Researcher: The target is an SCP domain-containing protein from Euthyneura, possibly a single domain of it. The site spans helices, strands and neighbouring loops.

Target sequence: MGCFKSKPAKSAKGETSIKDFRNQTLKAHNERRKKHGVPALKLSSDLNNYAQQWADNLAKTGNIKHSDCTLKGAKIGENIASKWSSDGAVYTGEEVTEQWYREISKHNYSAESSTGSGHFTQVVWKESKQLGVGRAKDSTGKLIVVASYRPPGNVIGTFTKNVFPPK

Starting minibinder, 69 residues: DRYKFLKKKQYKLKGRTYIVDVFFDKRTGKYIIDLKNKDDFNLGVAEVDKKKDVDRMSKELVEFWDKHQ

The two are predicted to dock like this:
């Protein structure tokens, strides 16, 4: 049997594997974290599993909400986003990270708060070390992404020591 | 400085509260509409080319999401 050689249609934007999506999301986070002078995150398998289970739950129930944000008896951070996939377009790790990150334009670096910018502050949170990513599609075609962070960000009283302007 | 935050607008529909954050994307010249619920979860995103279309598209996005609750 010969190899299949025909090219897909111009849509090179078909869904990537969950492995590739996790790596895209990690890369997108770390590019932005570098701009803010904070250490890179690393993927963690238990956080990936946690985020995936929650993404699957959200797709099943249709009710977007936070999980318990607890893994192995400790608190974790969580970002959630959704997107309609109207034309077979995908939700890339770059796109989802940018959706969270653009709240940077709302953030007040002098305040001990993240009102309206809490997705951004978690993305660049200095003390967060690990990332997990889950992705699901619900019955209406909505794409759902969950990111889990350990240690958690957005801890009241610690914003100014964890969130810095870009260099 | 890719994005300029322009406004936050609240919509109420069928007893539910939705929040729209509007940004201008300096790189593309487009207006970005981030739809959120009262608890600050991202529900959806839309873009328009012209500022005059922002309010119309925001309302359409809210109505679409609310219908699919």
């Amino acid at each position: 049997m010969g190899c299949f050689k025909s090219k897909p249609a111009k849509s090179a934007k078909g869904e990537t594997s969950i492995k590739d999506f996790r790596n895209q999301t990690l890369k997108a986070h770390n590019e932005r974290r570098k701009k803010h002078g904070v250490p890179a995150l690393k993927l963690s398998s238990d956080l990936n599993n946690y985020a995936q289970q929650w993404a699957d739950n959200l797709a099943k129930t249709g009710n977007i909400k936070h999980s318990d944000c607890t893994l192995k008896g400790a608190k974790i951070g969580e970002n959630i986003a959704s997107k309609w996939s109207s034309d077979g377009a995908v939700y890339t790790g770059e796109e989802v990270t940018e959706q969270w990150y653009r709240e940077i334009s709302k953030h007040n670096y002098s305040a001990e708060s993240s009102t309206g910018s809490g997705h951004f502050t978690q993305v660049v949170w200095k003390e967060s070390k690990q990332l997990g990513v889950g992705r699901a599609k619900d019955s209406t075609g909505k794409l759902i992404v969950v990111a889990s962070y350990r240690p958690p960000g957005n801890v009241i009283g610690t914003f100014t020591k964890n969130v810095f302007p870009p260099k | 400085d890719r994005y300029k935050f322009l406004k936050k607008k609240q919509y109420k529909l069928k007893g539910r509260t939705y929040i729209v954050d509007v940004f201008f994307d300096k790189r593309t010249g487009k207006y970005i509409i981030d739809l959120k619920n009262k608890d600050d979860f991202n529900l959806g995103v839309a873009e328009v080319d012209k500022k005059k279309d922002v309010d119309r598209m925001s309302k359409e996005l809210v109505e679409f999401w609310d219908k699919h609750q």

Modeller: All the structures and outcomes here are predictions, untested by experiment.

Researcher: The first trial is Ile32Glu/Asp34Tyr. In the binder's third strand, Ile32 rests against target Arg102 and Asp34 forms a salt bridge with it. Does this qualify as an improvement?

Modeller: It doesn't; predicted binding falls sharply, and no reliable bound arrangement emerges. Removing both of these Arg102 partners probably undermines the interface. The start remains the running best.

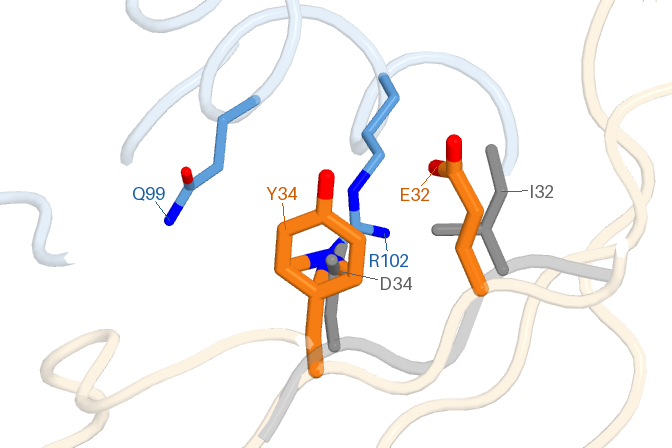
Ile32Glu/Asp34Tyr near target Gln99 and Arg102, with old side chains gray, new ones orange and target residues blue. Throughout, dashed lines are the polar contacts of just the one model drawn; the description keeps to bonds found in a majority of the models.

Researcher: In the fourth strand, Phe41 touches target Ile64, Lys65, His66 and Ile80, while Leu43's backbone hydrogen-bonds to target Ser82. Does Phe41Trp/Leu43Tyr improve binding, or is it a liability?

Modeller: It's a predicted liability. Tyr43 keeps the bond and reaches target Ile64, but Trp41 loses Ile80. The larger rings may fit less well.

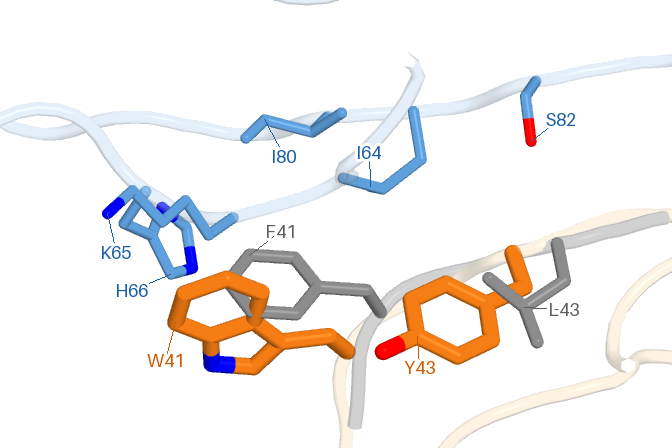
Phe41Trp/Leu43Tyr with target Ile64, His66, Ile80 and Ser82.

Researcher: Phe23, in the second strand, lies against target Arg102 and Lys106. Would Phe23Gln/Phe41Ile, which also replaces the ring by target Ile64, tighten or loosen the grip?

Modeller: Tighten it greatly, in the prediction, making this the running best. Gln23 retains Arg102 and hydrogen-bonds to target Ser105, while Ile41 keeps the ring's partners. Binder Asn37 also bonds to target Ile64's backbone. A compact hydrophobe may suit that loop, though either replacement could be responsible.

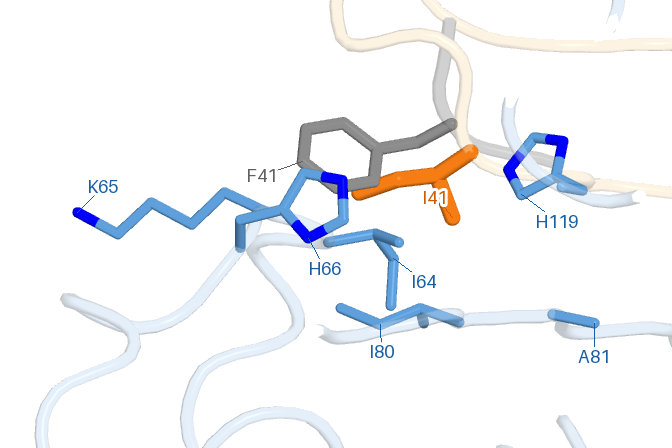
Phe41Ile with target Ile64, Lys65, His66 and Ile80.

Researcher: Binder Tyr3 hydrogen-bonds to target Glu98 and leans on it and Arg102; Met57, in the binder's helix, touches target Phe4. Does Tyr3Lys/Met57Ile make the cut?

Modeller: No; computed binding drops steeply. Lys3 pairs with Glu98, but binder Arg2 loses its own bridge there, and Ile57 leaves Phe4. The new charge pair seems only to displace an old one, while packing is lost.

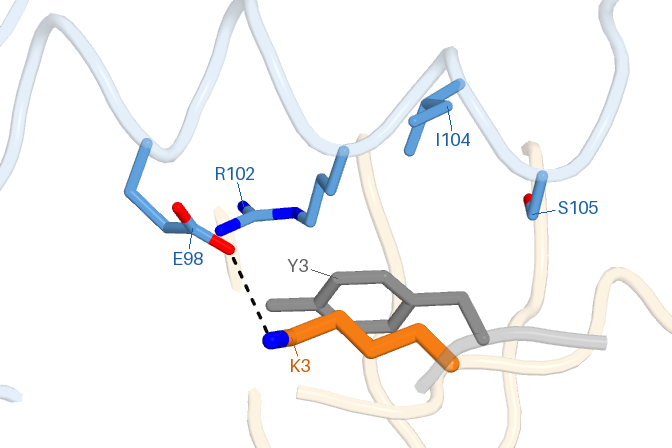
Tyr3Lys with target Glu98 and Arg102.

Researcher: Asp34Thr/Leu43Phe replaces the acid bridging to target Arg102 and the leucine now resting on target Ile64. Improvement or liability?

Modeller: A large predicted liability. Thr34 only grazes Arg102, and Phe43 merely brushes target Ser82. Threonine lacks the charge, and the ring apparently cannot reproduce leucine's fit.

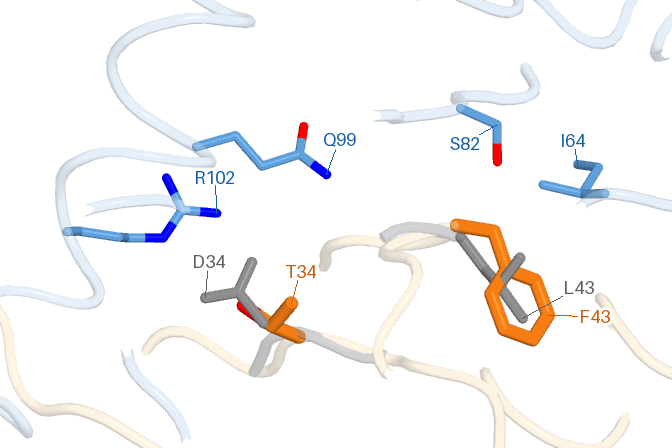
Asp34Thr/Leu43Phe with target Ile64, Ser82 and Arg102.

Researcher: Asp34Lys/Glu47Val reverses the charge facing target Arg102 and removes a glutamate with no lasting target contact. Tighter or looser?

Modeller: Much looser, as modelled, with no dependable placement of the binder. Lysine beside arginine plausibly turns attraction into repulsion.

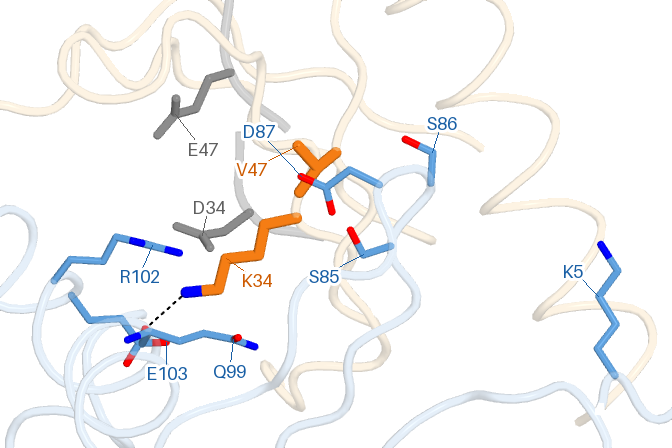
Asp34Lys/Glu47Val with target residues including Ser86 and Arg102.

Researcher: Next is Lys4Glu/Gln23Phe/Ile41Asn/Met57His. Lys4 skims target Ser105, Gln23 bonds to it, Ile41 sits against the target's Ile64 loop, and Met57 meets target Phe4. Does it qualify?

Modeller: It doesn't; predicted binding is about flat, so the running best stays. Phe23 covers target Arg102, Glu103 and Lys106, and Asn41 hydrogen-bonds to target His66, but contact with Ile80 and Phe4 goes. Gains and losses may cancel.

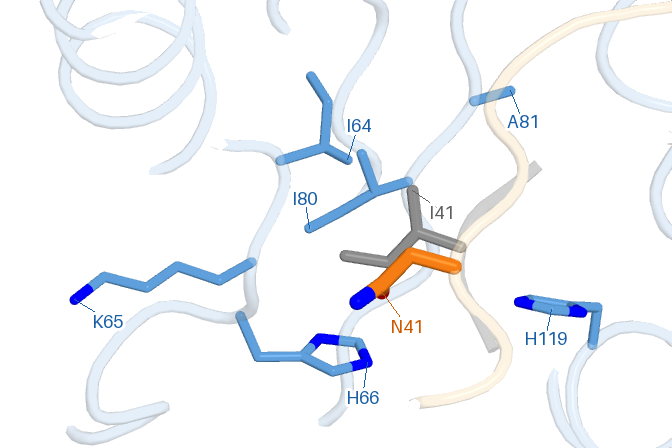
Ile41Asn with target Ile64, His66 and Ile80.

Researcher: Ile41Tyr/Leu43Asn changes two side chains that lie against target Ile64. Does it help or hurt?

Modeller: It hurts predicted binding badly, leaving no convincing complex. A bulky ring and a polar amide are probably poor substitutes for aliphatic groups on this patch.

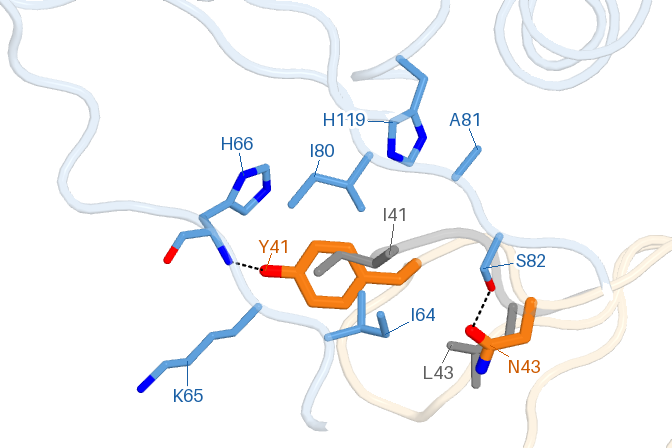
Ile41Tyr/Leu43Asn with target Ile64, Ile80 and Ser82.

Researcher: Phe5, in the first strand, covers target Ser105 and Lys106; Gln23 meets target Arg102 and Ser105. Would Phe5Gln/Gln23Tyr tighten or loosen the grip?

Modeller: Loosen it, by prediction. Gln5 keeps Lys106 and Tyr23 keeps Arg102, but neither holds Ser105, which may account for the decline.

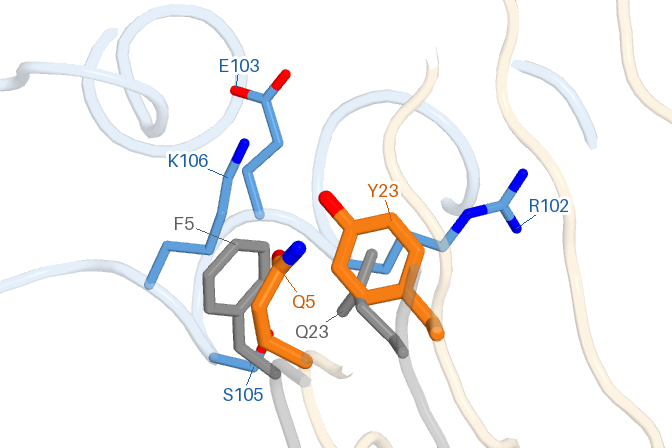
Phe5Gln/Gln23Tyr with target Arg102, Ser105 and Lys106.

Researcher: Binder Lys36 bridges to target Glu103, close to the target's similarly charged Lys106. Ile41 spans the Ile64 loop and Ile80 of the target. Is Lys36Phe/Ile41Asn worth keeping?

Modeller: No; modelled binding goes down. Phe36 finds target His119 and Asn41 bonds to Ile64's backbone, apparently too little to repay the lost bridge and reduced packing.

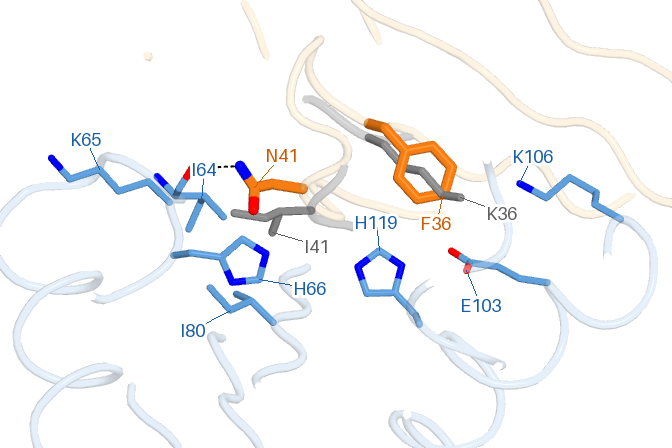
Lys36Phe/Ile41Asn with target Ile64, Glu103 and His119.

Researcher: Binder Asn42 touches target Ala81 and Gln99 and pairs backbones with Ser82, while Leu43 rests on target Ile64. Is Asn42Val/Leu43Trp an improvement or a liability?

Modeller: A severe liability in the prediction. Val42 keeps the backbone pairing but loses Gln99, and Trp43 makes only glancing contact. Pairing alone seems insufficient without well-seated side chains.

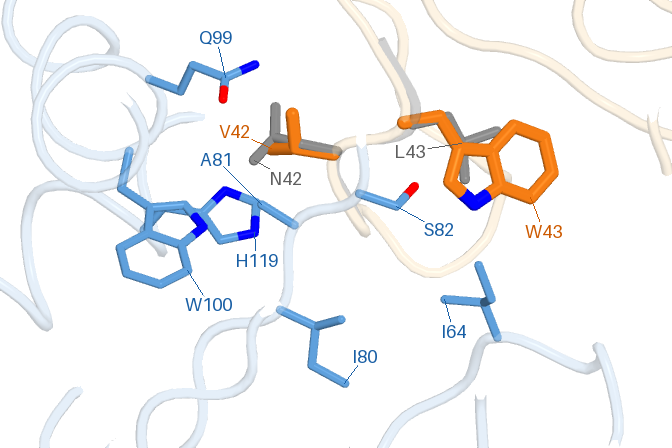
Asn42Val/Leu43Trp with target Ile64, Ala81, Ser82 and Gln99.

Researcher: Asp34Trp/Asp40Val removes the acid paired with target Arg102 and another near target Glu103, whose backbone bonds to target His119. Does the grip tighten or loosen?

Modeller: It is expected to loosen greatly, and the binder finds no trustworthy position. Any relief of repulsion at Glu103 is probably outweighed by putting a bulky ring where the salt bridge was.

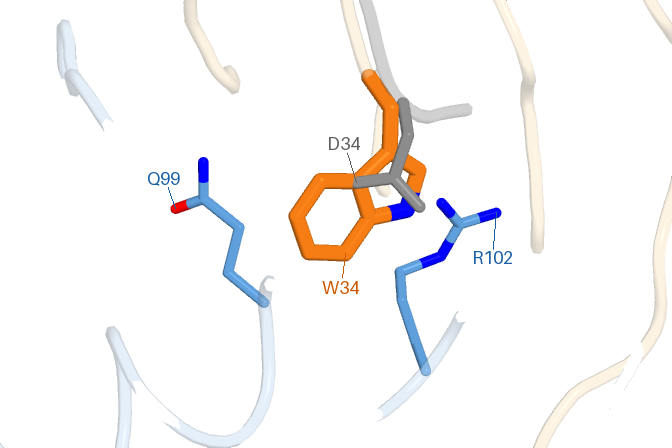
Asp34Trp with target Gln99 and Arg102.

Researcher: Binder Gln23 contacts target Arg102 and Ser105, whereas Glu47 has no regular partner. Does Gln23Tyr/Glu47Asp qualify?

Modeller: It qualifies; predicted binding goes up, and this becomes the running best. Tyr23 lies against target Arg102 and Lys106, whose long side chains can suit a ring. Asp47 stays out of steady contact, and binder Asn42 gains a hydrogen bond to target Trp100. Tyr23 also appeared in the losing trial with Phe5Gln, so keeping Phe5 may matter.

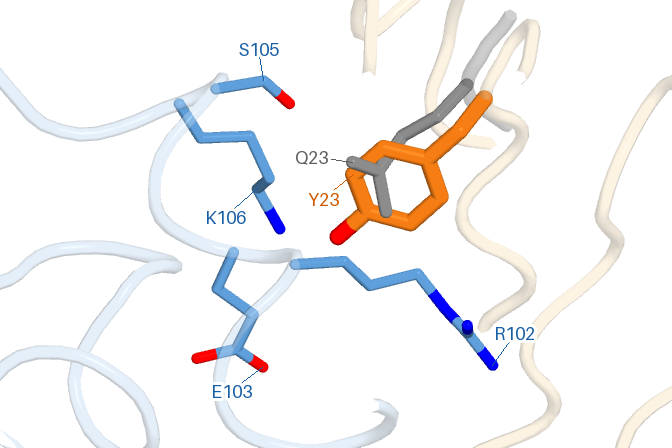
Gln23Tyr with target Arg102, Ser105 and Lys106.

Researcher: Binder Asp21 bridges to target Lys106 near Glu103, and Leu43 contacts target Ile64 and Ser82. Does Asp21Glu/Leu43Ser help, or is it a liability?

Modeller: It's a computed liability. Glu21 keeps the same charged neighbours, while Ser43 gives up Ile64 and the Ser82 bond. Losing leucine is the likelier cause.

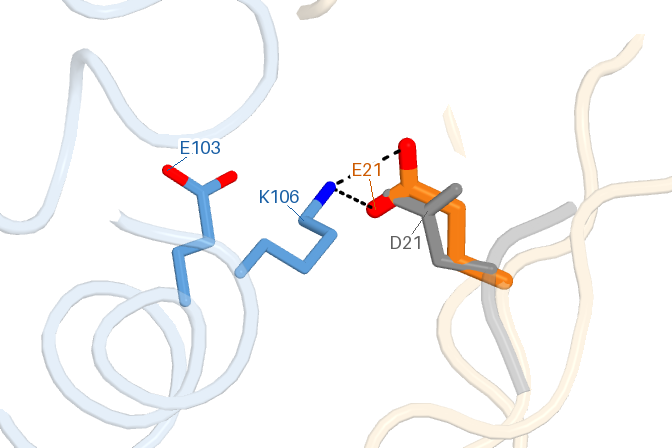
Asp21Glu with target Glu103 and Lys106.

Researcher: Consider Lys4Ala/Phe5Leu/Asp34Met/Lys36Asn. Lys4 grazes target Ser105, Phe5 covers it and Lys106, and Asp34 and Lys36 bridge to target Arg102 and Glu103. Tighter or looser?

Modeller: Looser, as predicted. Leu5 keeps only Lys106, Met34 rests on target Gln99, and Ala4 and Asn36 hold nothing steadily. New hydrogen bonds from binder Asp39 and Asn42 seem not to offset the lost bridges.

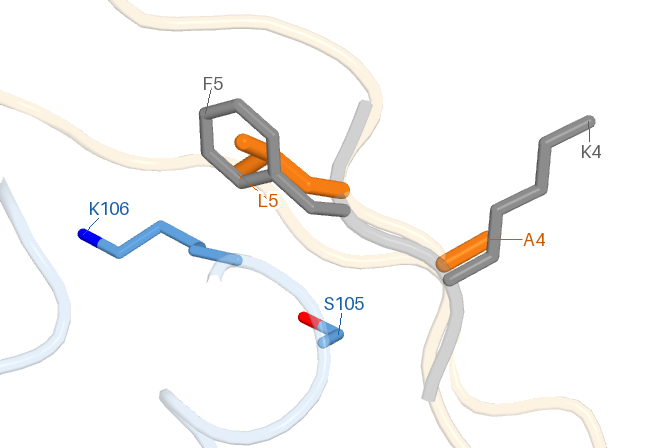
Lys4Ala/Phe5Leu with target Ser105 and Lys106.

Researcher: Asp34Asn/Val45Tyr neutralizes the partner of target Arg102 and enlarges a valine that hardly reaches target Gln99 and Arg102. Does it earn a place?

Modeller: It doesn't; expected binding declines. Asn34 hydrogen-bonds to Gln99 and Tyr45 to target Glu95, but the bridges from binder positions 34 and 36 disappear. Asparagine nearly matches aspartate in shape, which suggests the charge matters.

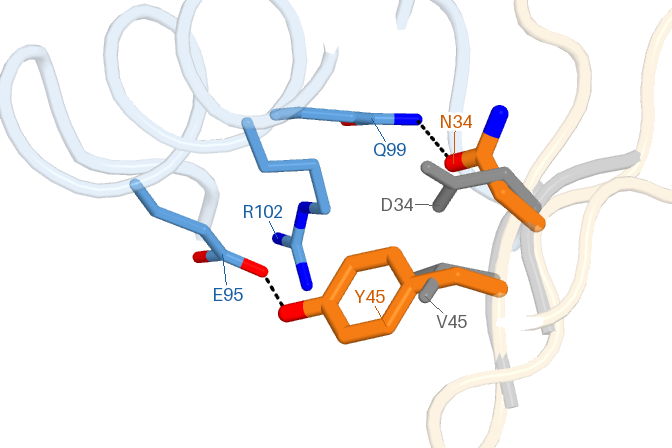
Asp34Asn/Val45Tyr with target Glu95, Gln99 and Arg102.

Researcher: Binder Phe5 lies over target Ser105 and Lys106; Asn42 meets target Ala81, Ser82, Gln99 and Trp100. Is Phe5Trp/Asn42Trp a benefit or a liability?

Modeller: A major predicted liability. Both tryptophans keep most of the old contacts, although the Trp100 bond goes. The contacts don't explain so large a drop.

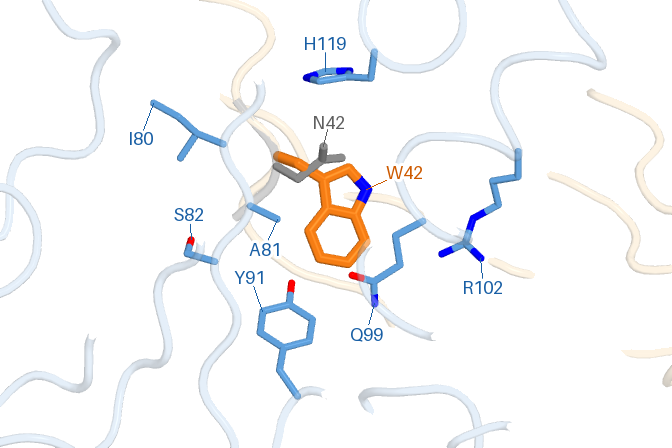
Asn42Trp with target Ala81, Ser82 and Gln99.

Researcher: Now Asp21Glu/Lys36Glu/Asn42Phe/Phe64Val. Asp21 and Lys36 bridge to target Lys106 and Glu103, Asn42 sits by target Ala81 and Gln99, and binder Phe64 touches target Trp84. Would this tighten or loosen the grip?

Modeller: Tighten it, in the model, giving a new running best. Phe42 nestles against target Ala81, Gln99, Trp100 and His119 and pairs backbones with Ile80 and Ser82; binder Gly44 also pairs with Ser82. Glu21 keeps its bridge, and Val64 touches target Met1 and Trp84. Glu36 now faces a like charge in Glu103, so better packing and strand pairing may outweigh a cost there. No replacement is isolated.

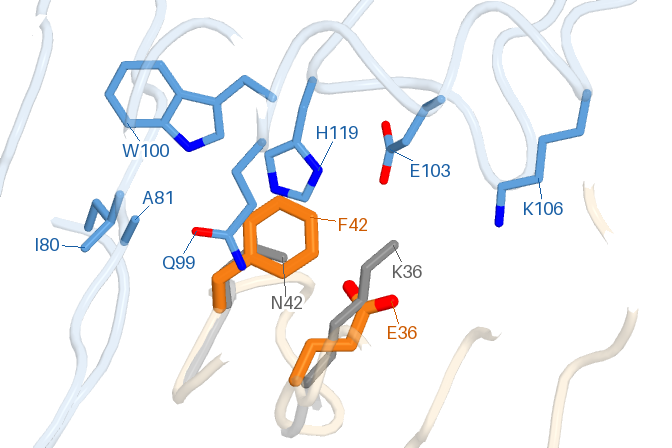
Lys36Glu/Asn42Phe with target Ala81, Trp100, Glu103 and His119.

Researcher: Tyr3Ala/Leu43Asn removes the ring against target Glu98 and Arg102 and the leucine on target Ile64. Does it qualify?

Modeller: It doesn't; predicted binding falls a long way, with no credible bound structure. Stripping packing from two separate parts of the site is the likely reason.

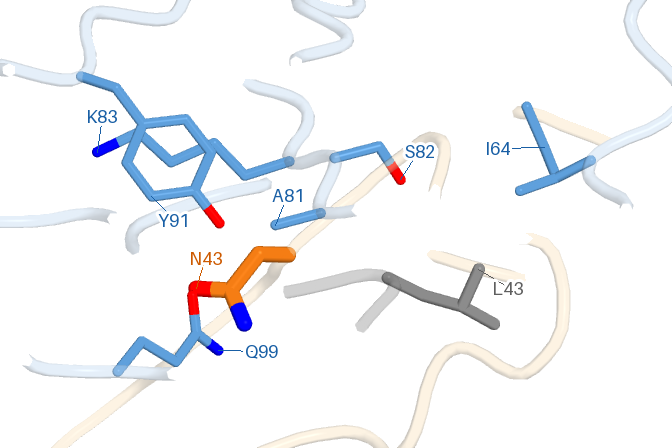
Leu43Asn, laid onto the earlier design's pose, with target Ile64 and Ser82.

Researcher: Which design is best overall?

Modeller: The one carrying Asp21Glu/Phe23Tyr/Lys36Glu/Phe41Ile/Asn42Phe/Glu47Asp/Phe64Val relative to the start. Its predicted binding is far better, and its interface is modelled with confidence.

Final sequence: DRYKFLKKKQYKLKGRTYIVEVYFDKRTGKYIIDLENKDDIFLGVADVDKKKDVDRMSKELVEVWDKHQ

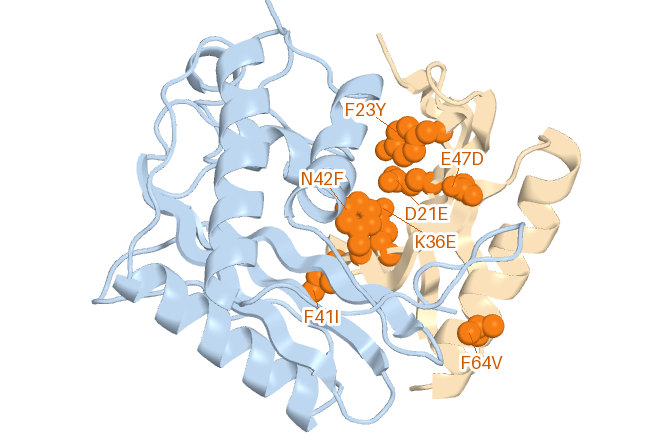
The final complex, target pale blue and binder pale orange, with side chains that differ from the start as orange spheres.

Researcher: What does this target want from a binder?

Modeller: Along the target's charged helix, the predictions favor complementary charges flanked by rings. Binder Asp34 pairs with target Arg102, an acid at 21 with Lys106, and Arg2 with Glu98, while binder Tyr3, Phe5, Tyr23 and Ile32 cover those long side chains. At the target's Ile80 to Ser82 strand and nearby loop, they favor backbone pairing supported by fitted hydrophobes: isoleucine at binder position 41, phenylalanine at 42 and leucine at 43. The binder's helix adds nonpolar contacts with target Met1, Phe4 and Trp84.

Because replacements come in groups, these preferences are inferences. Still, every trial that replaces Tyr3, Asp34 or Leu43 fares worse, so the predictions favor keeping them, and avoiding tryptophan at positions 41 to 43.